Mutating a minibinder against a Roseivirga DUF429 protein

The target is a DUF429 domain-containing protein from Roseivirga.

Target sequence: MVCGIDYGSKMAGTTSVCYIKEGVVKIERSTKKQDADAMILAFCQREQPELIALDAPLSLPGVYSAKDGFQDYFYRVCDKELKAMSPMFLGGLTARAMKLKAMLSEIKIIEAYPVFRAKALELHKFGYRGKTPDIKAILNKLGGVFATAEILSSHDMDALLCLEIGQRFLQKKTQRSGLVEEGVIYY

Starting binder: DEPFYPNFSYKSLSDEEKEEFAEFLAWILKQSGGNPKVQKAVMKVIKHLGIDEDLVKRYLRKMEQ

Here is the predicted structure of the unmutated complex.
């Protein structure tokens, strides 16, 4: 079973975990002043996903691995290619994500970029991340089981896109950016 | 020669976010096992962003116990 996660600040109530159970999309949401990492760990213990598609950096620029051939202190190749934010400027979020991955070492976790997936699907035409998004149109564009989703926020939508990326990853239908030795983003 | 976005600001971070960032840099240093290339890279980030070096050192000492 696959889940998609939009990974927010620890206590801000901006983390959504999206998965499929009994043919329906389910979404678990952090609340303000609740530890989002504890919520994710409890979810993993309960539902035991085989794959997590996570919207957060899971590695550092290669200079911090001491490997030769890396000189950028702020960006990985994948960050530059996809114009993503630097893992170093995300700081504490990157540290939390990497610690979470280490704690869940028995689960495959991939780094996903839902914004770039939304771009490929032209979801901006339906107001993706806009003021008044057409959620039903976006869900119909995704189709299948994704149309069962009950989206309450942009975080839910991005988690759903991470889930969609994770499913395509298992089907070997994702694109990827970056170097295996530094970090790879799937979209 | 390093790209640096003009609207990123370490000083705009909350106190909690600053603590987490300093802890993050200390963690990188600990994982490096004393590698001087990694130490040089972290020091450049500290200097460039104006990060509190003493706070980073305090977290590193905590982790090395």
């Amino acid at each position: 079973m696959v889940c998609g996660i939009d990974y927010g600040s620890k206590m801000a109530g901006t983390t959504s975990v999206c998965y499929i159970k009994e043919g329906v999309v389910k979404i678990e949401r952090s609340t303000k002043k609740q530890d989002a990492d504890a919520m994710i760990l409890a979810f993993c213990q309960r539902e035991q996903p085989e794959l997590i598609a996570l919207d957060a950096p899971l590695s550092l620029p290669g200079v911090y691995s001491a490997k030769d051939g890396f000189q950028d202190y702020f960006y990985r190749v994948c960050d530059k290619e996809l114009k993503a934010m630097s893992p170093m400027f995300l700081g504490g979020l990157t540290a939390r994500a990497m610690k979470l991955k280490a704690m869940l070492s028995e689960i495959k976790i991939i780094e996903a970029y839902p914004v770039f997936r939304a771009k490929a699907l032209e979801l901006h035409k339906f107001g993706y991340r806009g003021k008044t998004p057409d959620i039903k149109a976006i869900l119909n564009k995704l189709g299948g089981v994704f149309a069962t989703a009950e989206i309450l926020s942009s975080h839910d939508m991005d988690a759903l896109l991470c889930l969609e990326i994770g499913q395509r990853f298992l089907q070997k239908k994702t694109q990827r950016s970056g170097l295996v030795e530094e970090g790879v983003i799937y979209y | 020669d390093e790209p640096f976005y003009p609207n990123f600001s370490y000083k705009s971070l909350s106190d909690e976010e600053k603590e987490e960032f300093a802890e993050f840099l200390a963690w990188i240093l600990k994982q490096s096992g004393g590698n001087p290339k990694v130490q040089k890279a972290v020091m450049k980030v500290i200097k460039h962003l104006g990060i509190d070096e003493d706070l980073v050192k305090r977290y590193l000492r905590k982790m090395e116990q």

All structures and binding outcomes here are computed predictions, not measurements.

Q: In the first trial, could you say whether the binder mutations Ala41Leu + Leu49Trp favour binding?

A: No, they are predicted to be unfavourable compared with the parent, the best design so far. In the binder's second helix, Ala41 rests against target Tyr64 and Tyr73, and Leu49 against target Phe74. The mutant cannot be placed reliably. Either larger side chain might crowd these rings, and the parent stays.

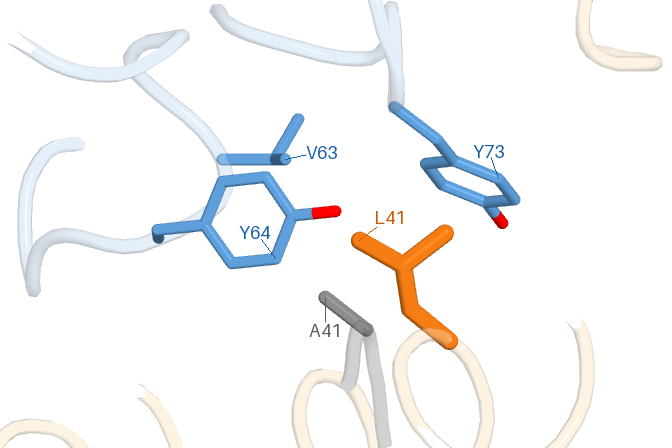
Ala41Leu near target Val63, Tyr64 and Tyr73, with the old side chain gray, the new one orange and target residues blue. Throughout, dashed lines are the polar contacts of just the one model drawn; the text counts only contacts that most of the models share.

Q: Tighter or looser binding after Pro3Ala + Phe24Glu?

A: Much looser, by prediction, so both are dropped. The binder's loop residue Pro3 touches target Tyr75, while Phe24, in its first helix, nestles among target Leu60, Met88, Gly91, Thr94 and Ala95. No dependable pose remains. Burying a charge in that largely nonpolar patch is probably costly, though neither mutation is tested alone.

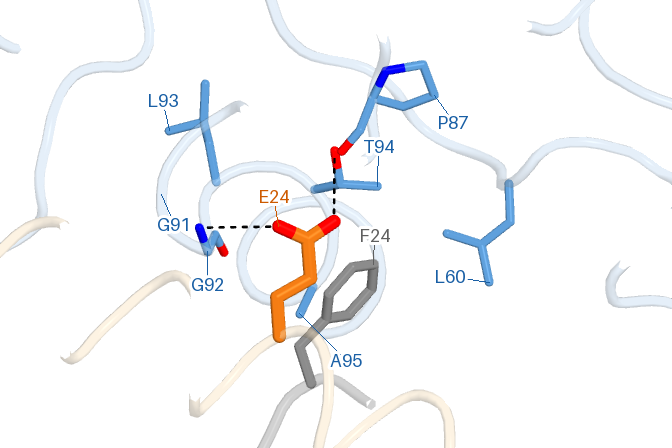
Phe24Glu among target Leu60, Gly91, Thr94 and Ala95.

Q: Does Ala41Phe improve recognition of the target?

A: No, predicted recognition worsens sharply, and the mutation is discarded. Alanine fits against target Tyr64 and Tyr73, but with phenylalanine the binder's placement becomes uncertain. This single change suggests there is little room beside those tyrosines.

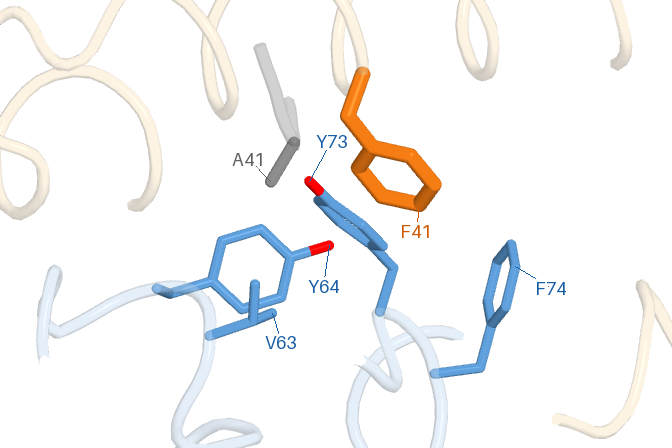
Ala41Phe beside target Tyr64, Tyr73 and Phe74.

Q: Is the interaction likely to be reinforced by Phe21His?

A: Yes, it is predicted to be reinforced, and this becomes the parent. In the binder's first helix, Phe21 only grazes target Met88. Histidine hydrogen-bonds to that residue's backbone and lies against target Phe89 and Gly91, so a ring with polar nitrogens seems better suited here. Meanwhile, binder Lys37 trades its salt bridge to target Asp68 for contact with Val63 and a hydrogen bond to the Phe70 backbone.

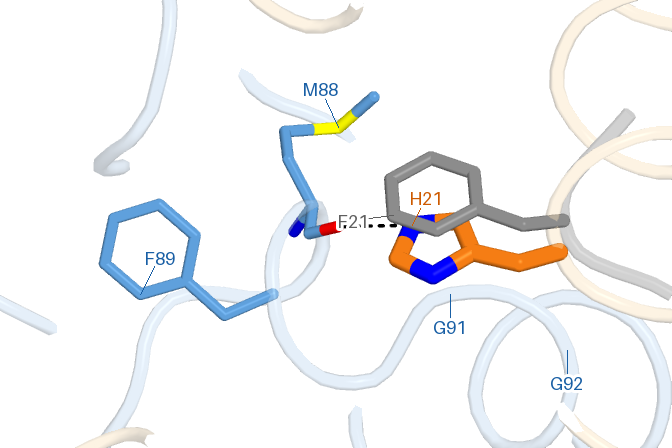
Phe21His with target Met88, Phe89 and Gly91.

Q: Could you say whether Leu13Phe is a favourable change?

A: It is predicted to be neutral, and the parent stands. Leu13, in a binder loop, has no lasting contact with the target, and phenylalanine merely brushes target Phe89, apparently too lightly to matter.

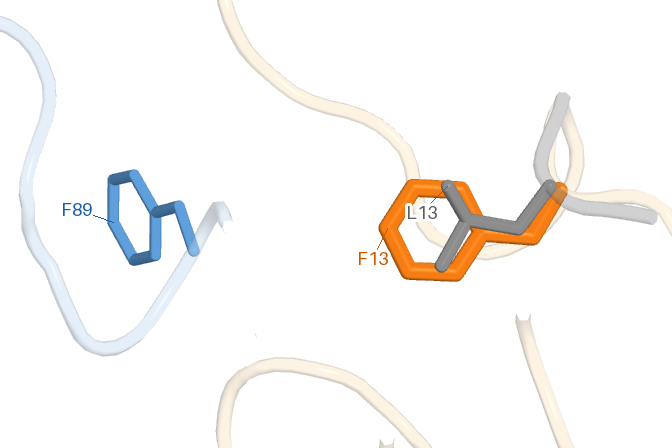
Leu13Phe near target Phe89.

Q: Will binding be tighter or looser with Phe24Val?

A: Far looser in the model, so phenylalanine stays. Its ring spans the target patch from Leu60 to Met88 and Ala95, whereas valine yields no trustworthy pose. Being hydrophobic is evidently insufficient: the site probably needs a side chain large enough to fill it.

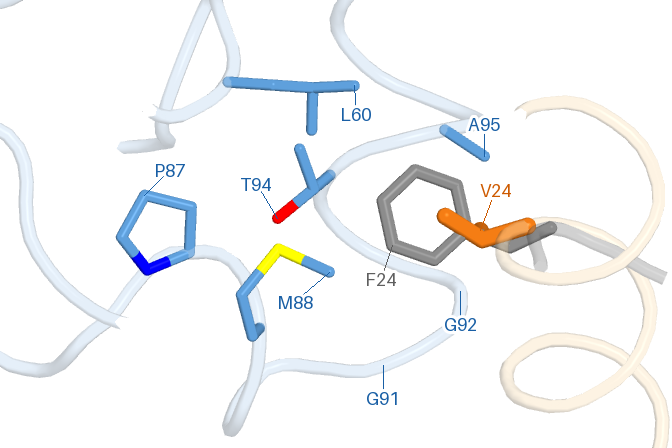
Phe24Val among target Leu60, Met88, Gly91, Thr94 and Ala95.

Q: Does Pro6Glu + Ala41Gly give better recognition?

A: Yes, predicted recognition improves, and both mutations enter the parent. Binder loop position 6 has no stable contact before or after. Ala41 touches target Val63 and Tyr64, while Gly41 hydrogen-bonds to Tyr64 through its backbone. Binder Lys40 and His48 gain contact with target Tyr73 and Phe89, respectively, although binder Val42 leaves Tyr64 and Lys37 loses its bond to the target's Lys67 backbone. Glycine may let the helix settle closer, but the credit cannot be divided between the mutations.

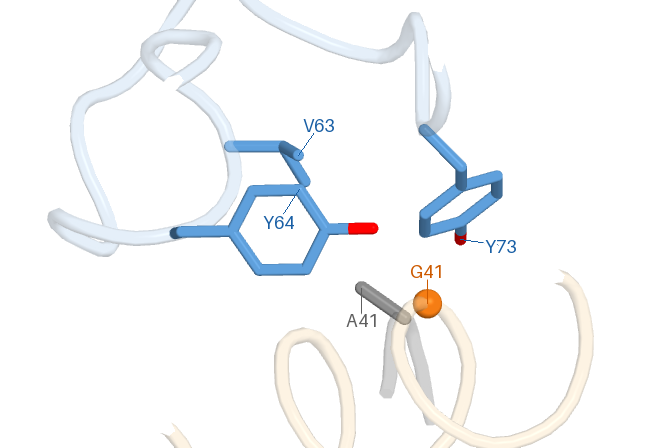
Ala41Gly beside target Val63, Tyr64 and Tyr73.

Q: Is Glu2Gln + Lys40Tyr likely to strengthen the interaction?

A: No, the prediction leaves it about as it is, and neither is kept. Position 2, near the binder's N-terminus, engages the target with neither side chain. In the second helix, tyrosine leans on target Tyr73 as Lys40 does, so the ring may simply substitute for lysine's hydrocarbon stem.

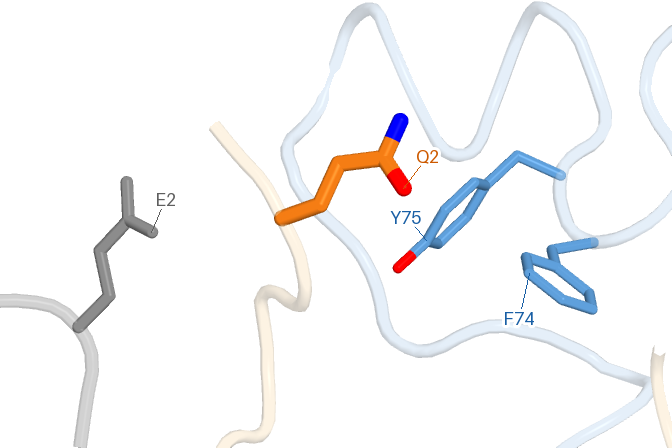
Glu2Gln near target Phe74 and Tyr75, with the old binder overlaid on the new pose.

Q: Would you call Glu2Leu + Glu20Ser favourable?

A: It is computed to be neither favourable nor harmful, so the parent is unchanged. Binder position 2 again finds no regular partner. Glu20, in the first helix, only skims target Lys10, Gly92 and Arg96, and serine skims just Gly92. Despite the positive charges nearby, the glutamate seems to contribute little.

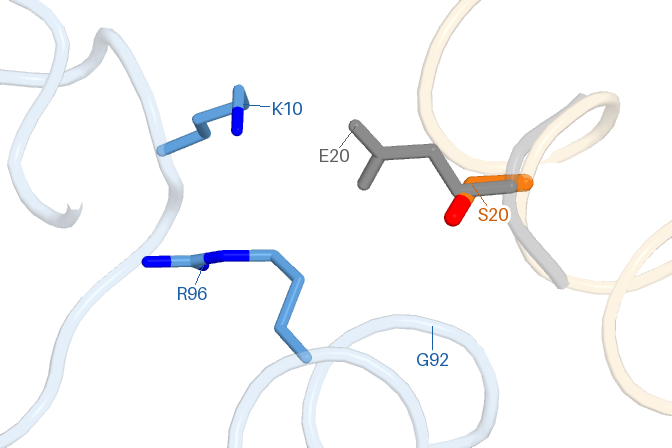
Glu20Ser near target Lys10, Gly92 and Arg96.

Q: Tighter or looser after Phe8Val?

A: Looser, the model predicts, and valine is rejected. From the binder's loop, Phe8 reaches target Met85 and Phe89, while valine keeps neither contact, presumably because it is too short. Binder Tyr5 picks up target Phe89, but binder His21 loses it, and binder Glu17 loses its hydrogen bond to target Ser9.

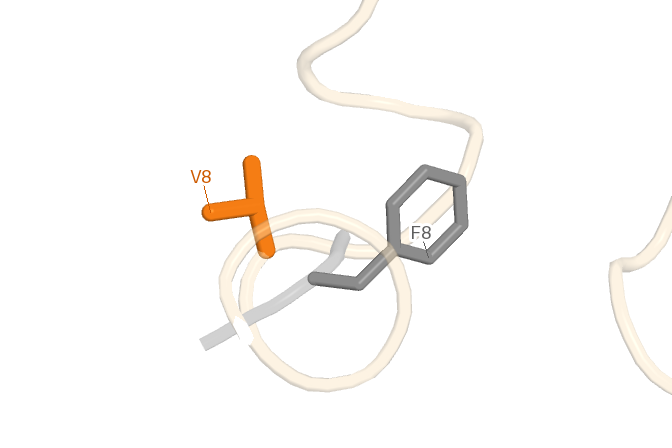
Phe8Val, with the old binder overlaid on the new pose and no target residue near enough to draw.

Q: Does Leu49Gly improve recognition?

A: No, modelled recognition worsens, so leucine stays. Binder Leu49 now sits against target Phe89, which glycine hardly reaches. Binder Val45 gains contact with that ring, apparently without making up for the lost hydrophobic cover. Glycine may also destabilise the helix.

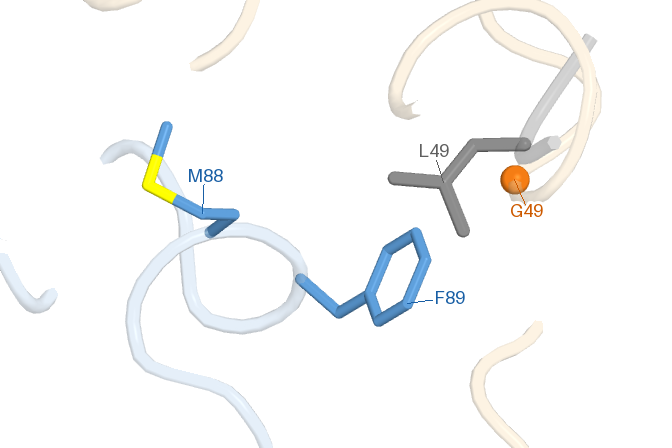
Leu49Gly near target Met88 and Phe89.

Q: Should we expect Gln31Ile + Gly41Phe to reinforce the interaction?

A: No, it is predicted to be severely undermined, and both are set aside. Gln31, in the binder's first helix, has no persistent target contact, while the Gly41 backbone bonds to target Tyr64. The mutant has no reliable placement. Crowding at position 41 is the likelier cause, given the earlier Ala41Phe result.

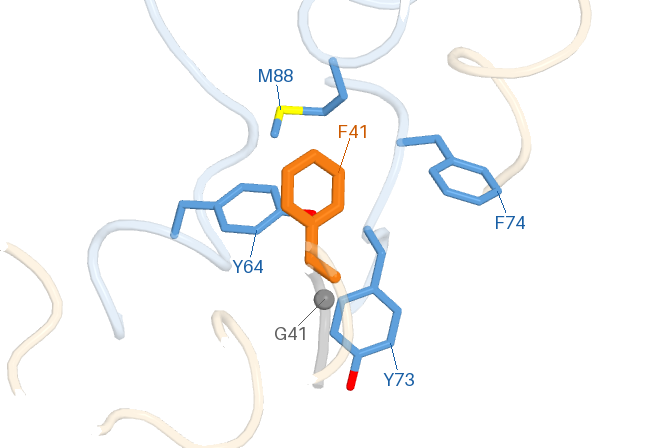
Gly41Phe near target Tyr64, Tyr73, Phe74 and Met88, with the variant overlaid on the earlier design's pose.

Q: Could you say whether Phe4Leu + Val45Met is favourable?

A: No, the pair is predicted to be unfavourable and is not kept. Phe4, in the binder's loop, contacts target Tyr113 and Val115; leucine meets Lys83 instead. In the second helix, Met45 keeps valine's contacts with target Phe74 and Met88 and adds Phe89, which binder Tyr5 also reaches. However, binder Gly41 loses its bond to target Tyr64. The longer methionine might prop the helix away, or the shifted loop might be responsible.

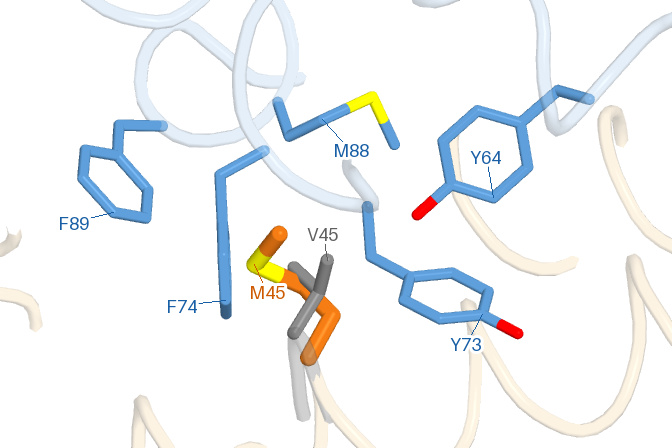
Val45Met among target Tyr64, Phe74, Met88 and Phe89.

Q: Tighter or looser binding with Pro3Tyr?

A: Tighter, by prediction, making this the new parent. Binder Pro3 has no consistent target contact by this stage. Tyrosine hydrogen-bonds to target Asp72 and lies against Asp72, Phe74 and Tyr75. Binder Phe4 now meets target Phe74, Tyr75 and Phe89, though binder His21 loses its packing against Phe89. A ring bearing a hydroxyl seems to suit this acidic, aromatic patch and anchor the loop.

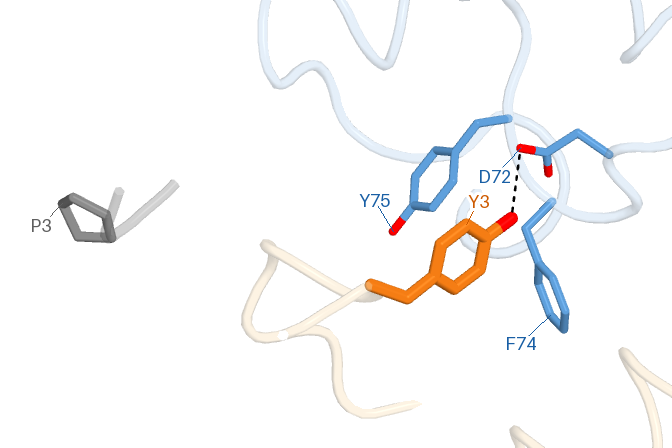
Pro3Tyr with target Asp72, Phe74 and Tyr75, the old binder overlaid on the new pose.

Q: Does Phe4Pro confer improved recognition?

A: No, computed recognition is far worse, and the parent stands. Binder Phe4 lies against target Phe74, Tyr75 and Phe89, whereas proline only glances off Met85 and Tyr113. Binder Tyr3 also lets go of target Asp72 and Phe74. Losing the ring and constraining the backbone probably dislodges the loop.

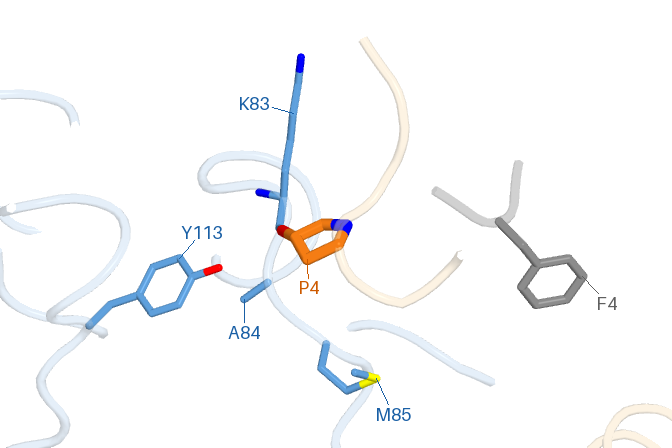
Phe4Pro near target Lys83, Met85 and Tyr113, with the old binder overlaid on the new pose.

Q: Is the interaction likely to be reinforced by Phe4Pro + Lys37Arg?

A: No, it is predicted to be undermined, so neither is adopted. Binder Pro4 leaves the aromatic patch for faint contact with target Lys83 and Val115. Binder Tyr3 loses target Asp72, and binder Tyr5 loses target Tyr75. In the second helix, Arg37 gives up lysine's contact with target Val63, keeps the Phe70 backbone bond, and adds a Lys67 backbone bond and an Asp68 salt bridge. The setback is smaller than with Phe4Pro alone, so arginine may partly compensate.

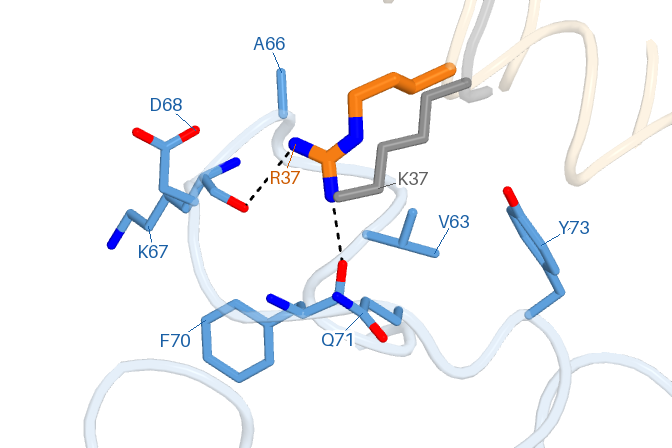
Lys37Arg with target Val63, Lys67, Asp68 and Phe70.

Q: Would you judge Phe4Pro + Leu49Met a favourable change?

A: No, it is predicted to be strongly unfavourable and is discarded. Binder Pro4 holds no stable contact in place of phenylalanine's, and binder Tyr3 again releases target Asp72 and Phe74. Binder Met49 touches target Phe89 just as leucine does, so proline is probably enough to explain the loss.

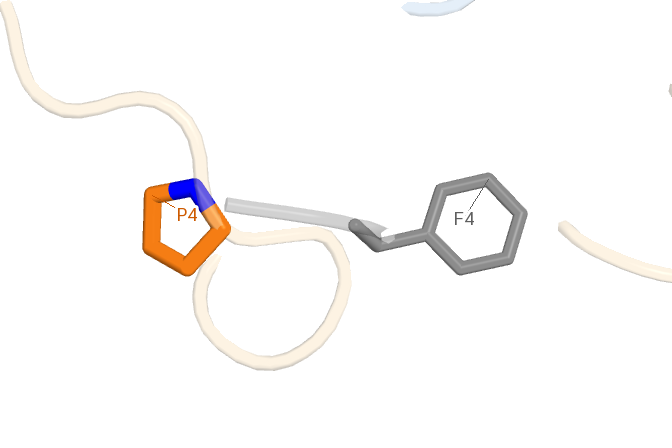
Phe4Pro, with the old binder overlaid on the new pose and no target residue near enough to draw.

The best design overall carries Pro3Tyr + Pro6Glu + Phe21His + Ala41Gly. It has a confidently modelled interface and is predicted to bind far better than the starting binder.

Final binder: DEYFYENFSYKSLSDEEKEEHAEFLAWILKQSGGNPKVQKGVMKVIKHLGIDEDLVKRYLRKMEQ

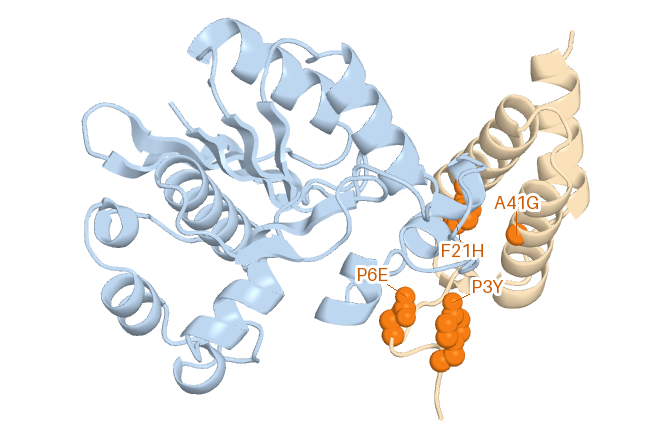
The whole final complex, with the target pale blue, the binder pale orange and side chains that differ from the start as orange spheres.

The predictions favour aromatic residues along the binder's N-terminal loop: Tyr3 at target Asp72, Phe4 against target Phe74, Tyr75 and Phe89, and Phe8 against target Met85 and Phe89. Binder Glu6, initially without a partner, ends up hydrogen-bonded to target Tyr75 and the Ser86 backbone.

In the binder's first helix, they favour a large hydrophobic ring at position 24 and histidine at 21 to bond with the target backbone at Met88 and Phe89. In the second, they favour a tiny residue at 41 beside target Tyr64 and a hydrophobic side chain at 49 covering target Phe89. The substitutions tried at binder positions 2, 13, 20 and 40 make little predicted difference. The changes to avoid, on these predictions, are bulk at 41, a small or probably a charged side chain at 24, proline at 4, and trimming positions 8 or 49.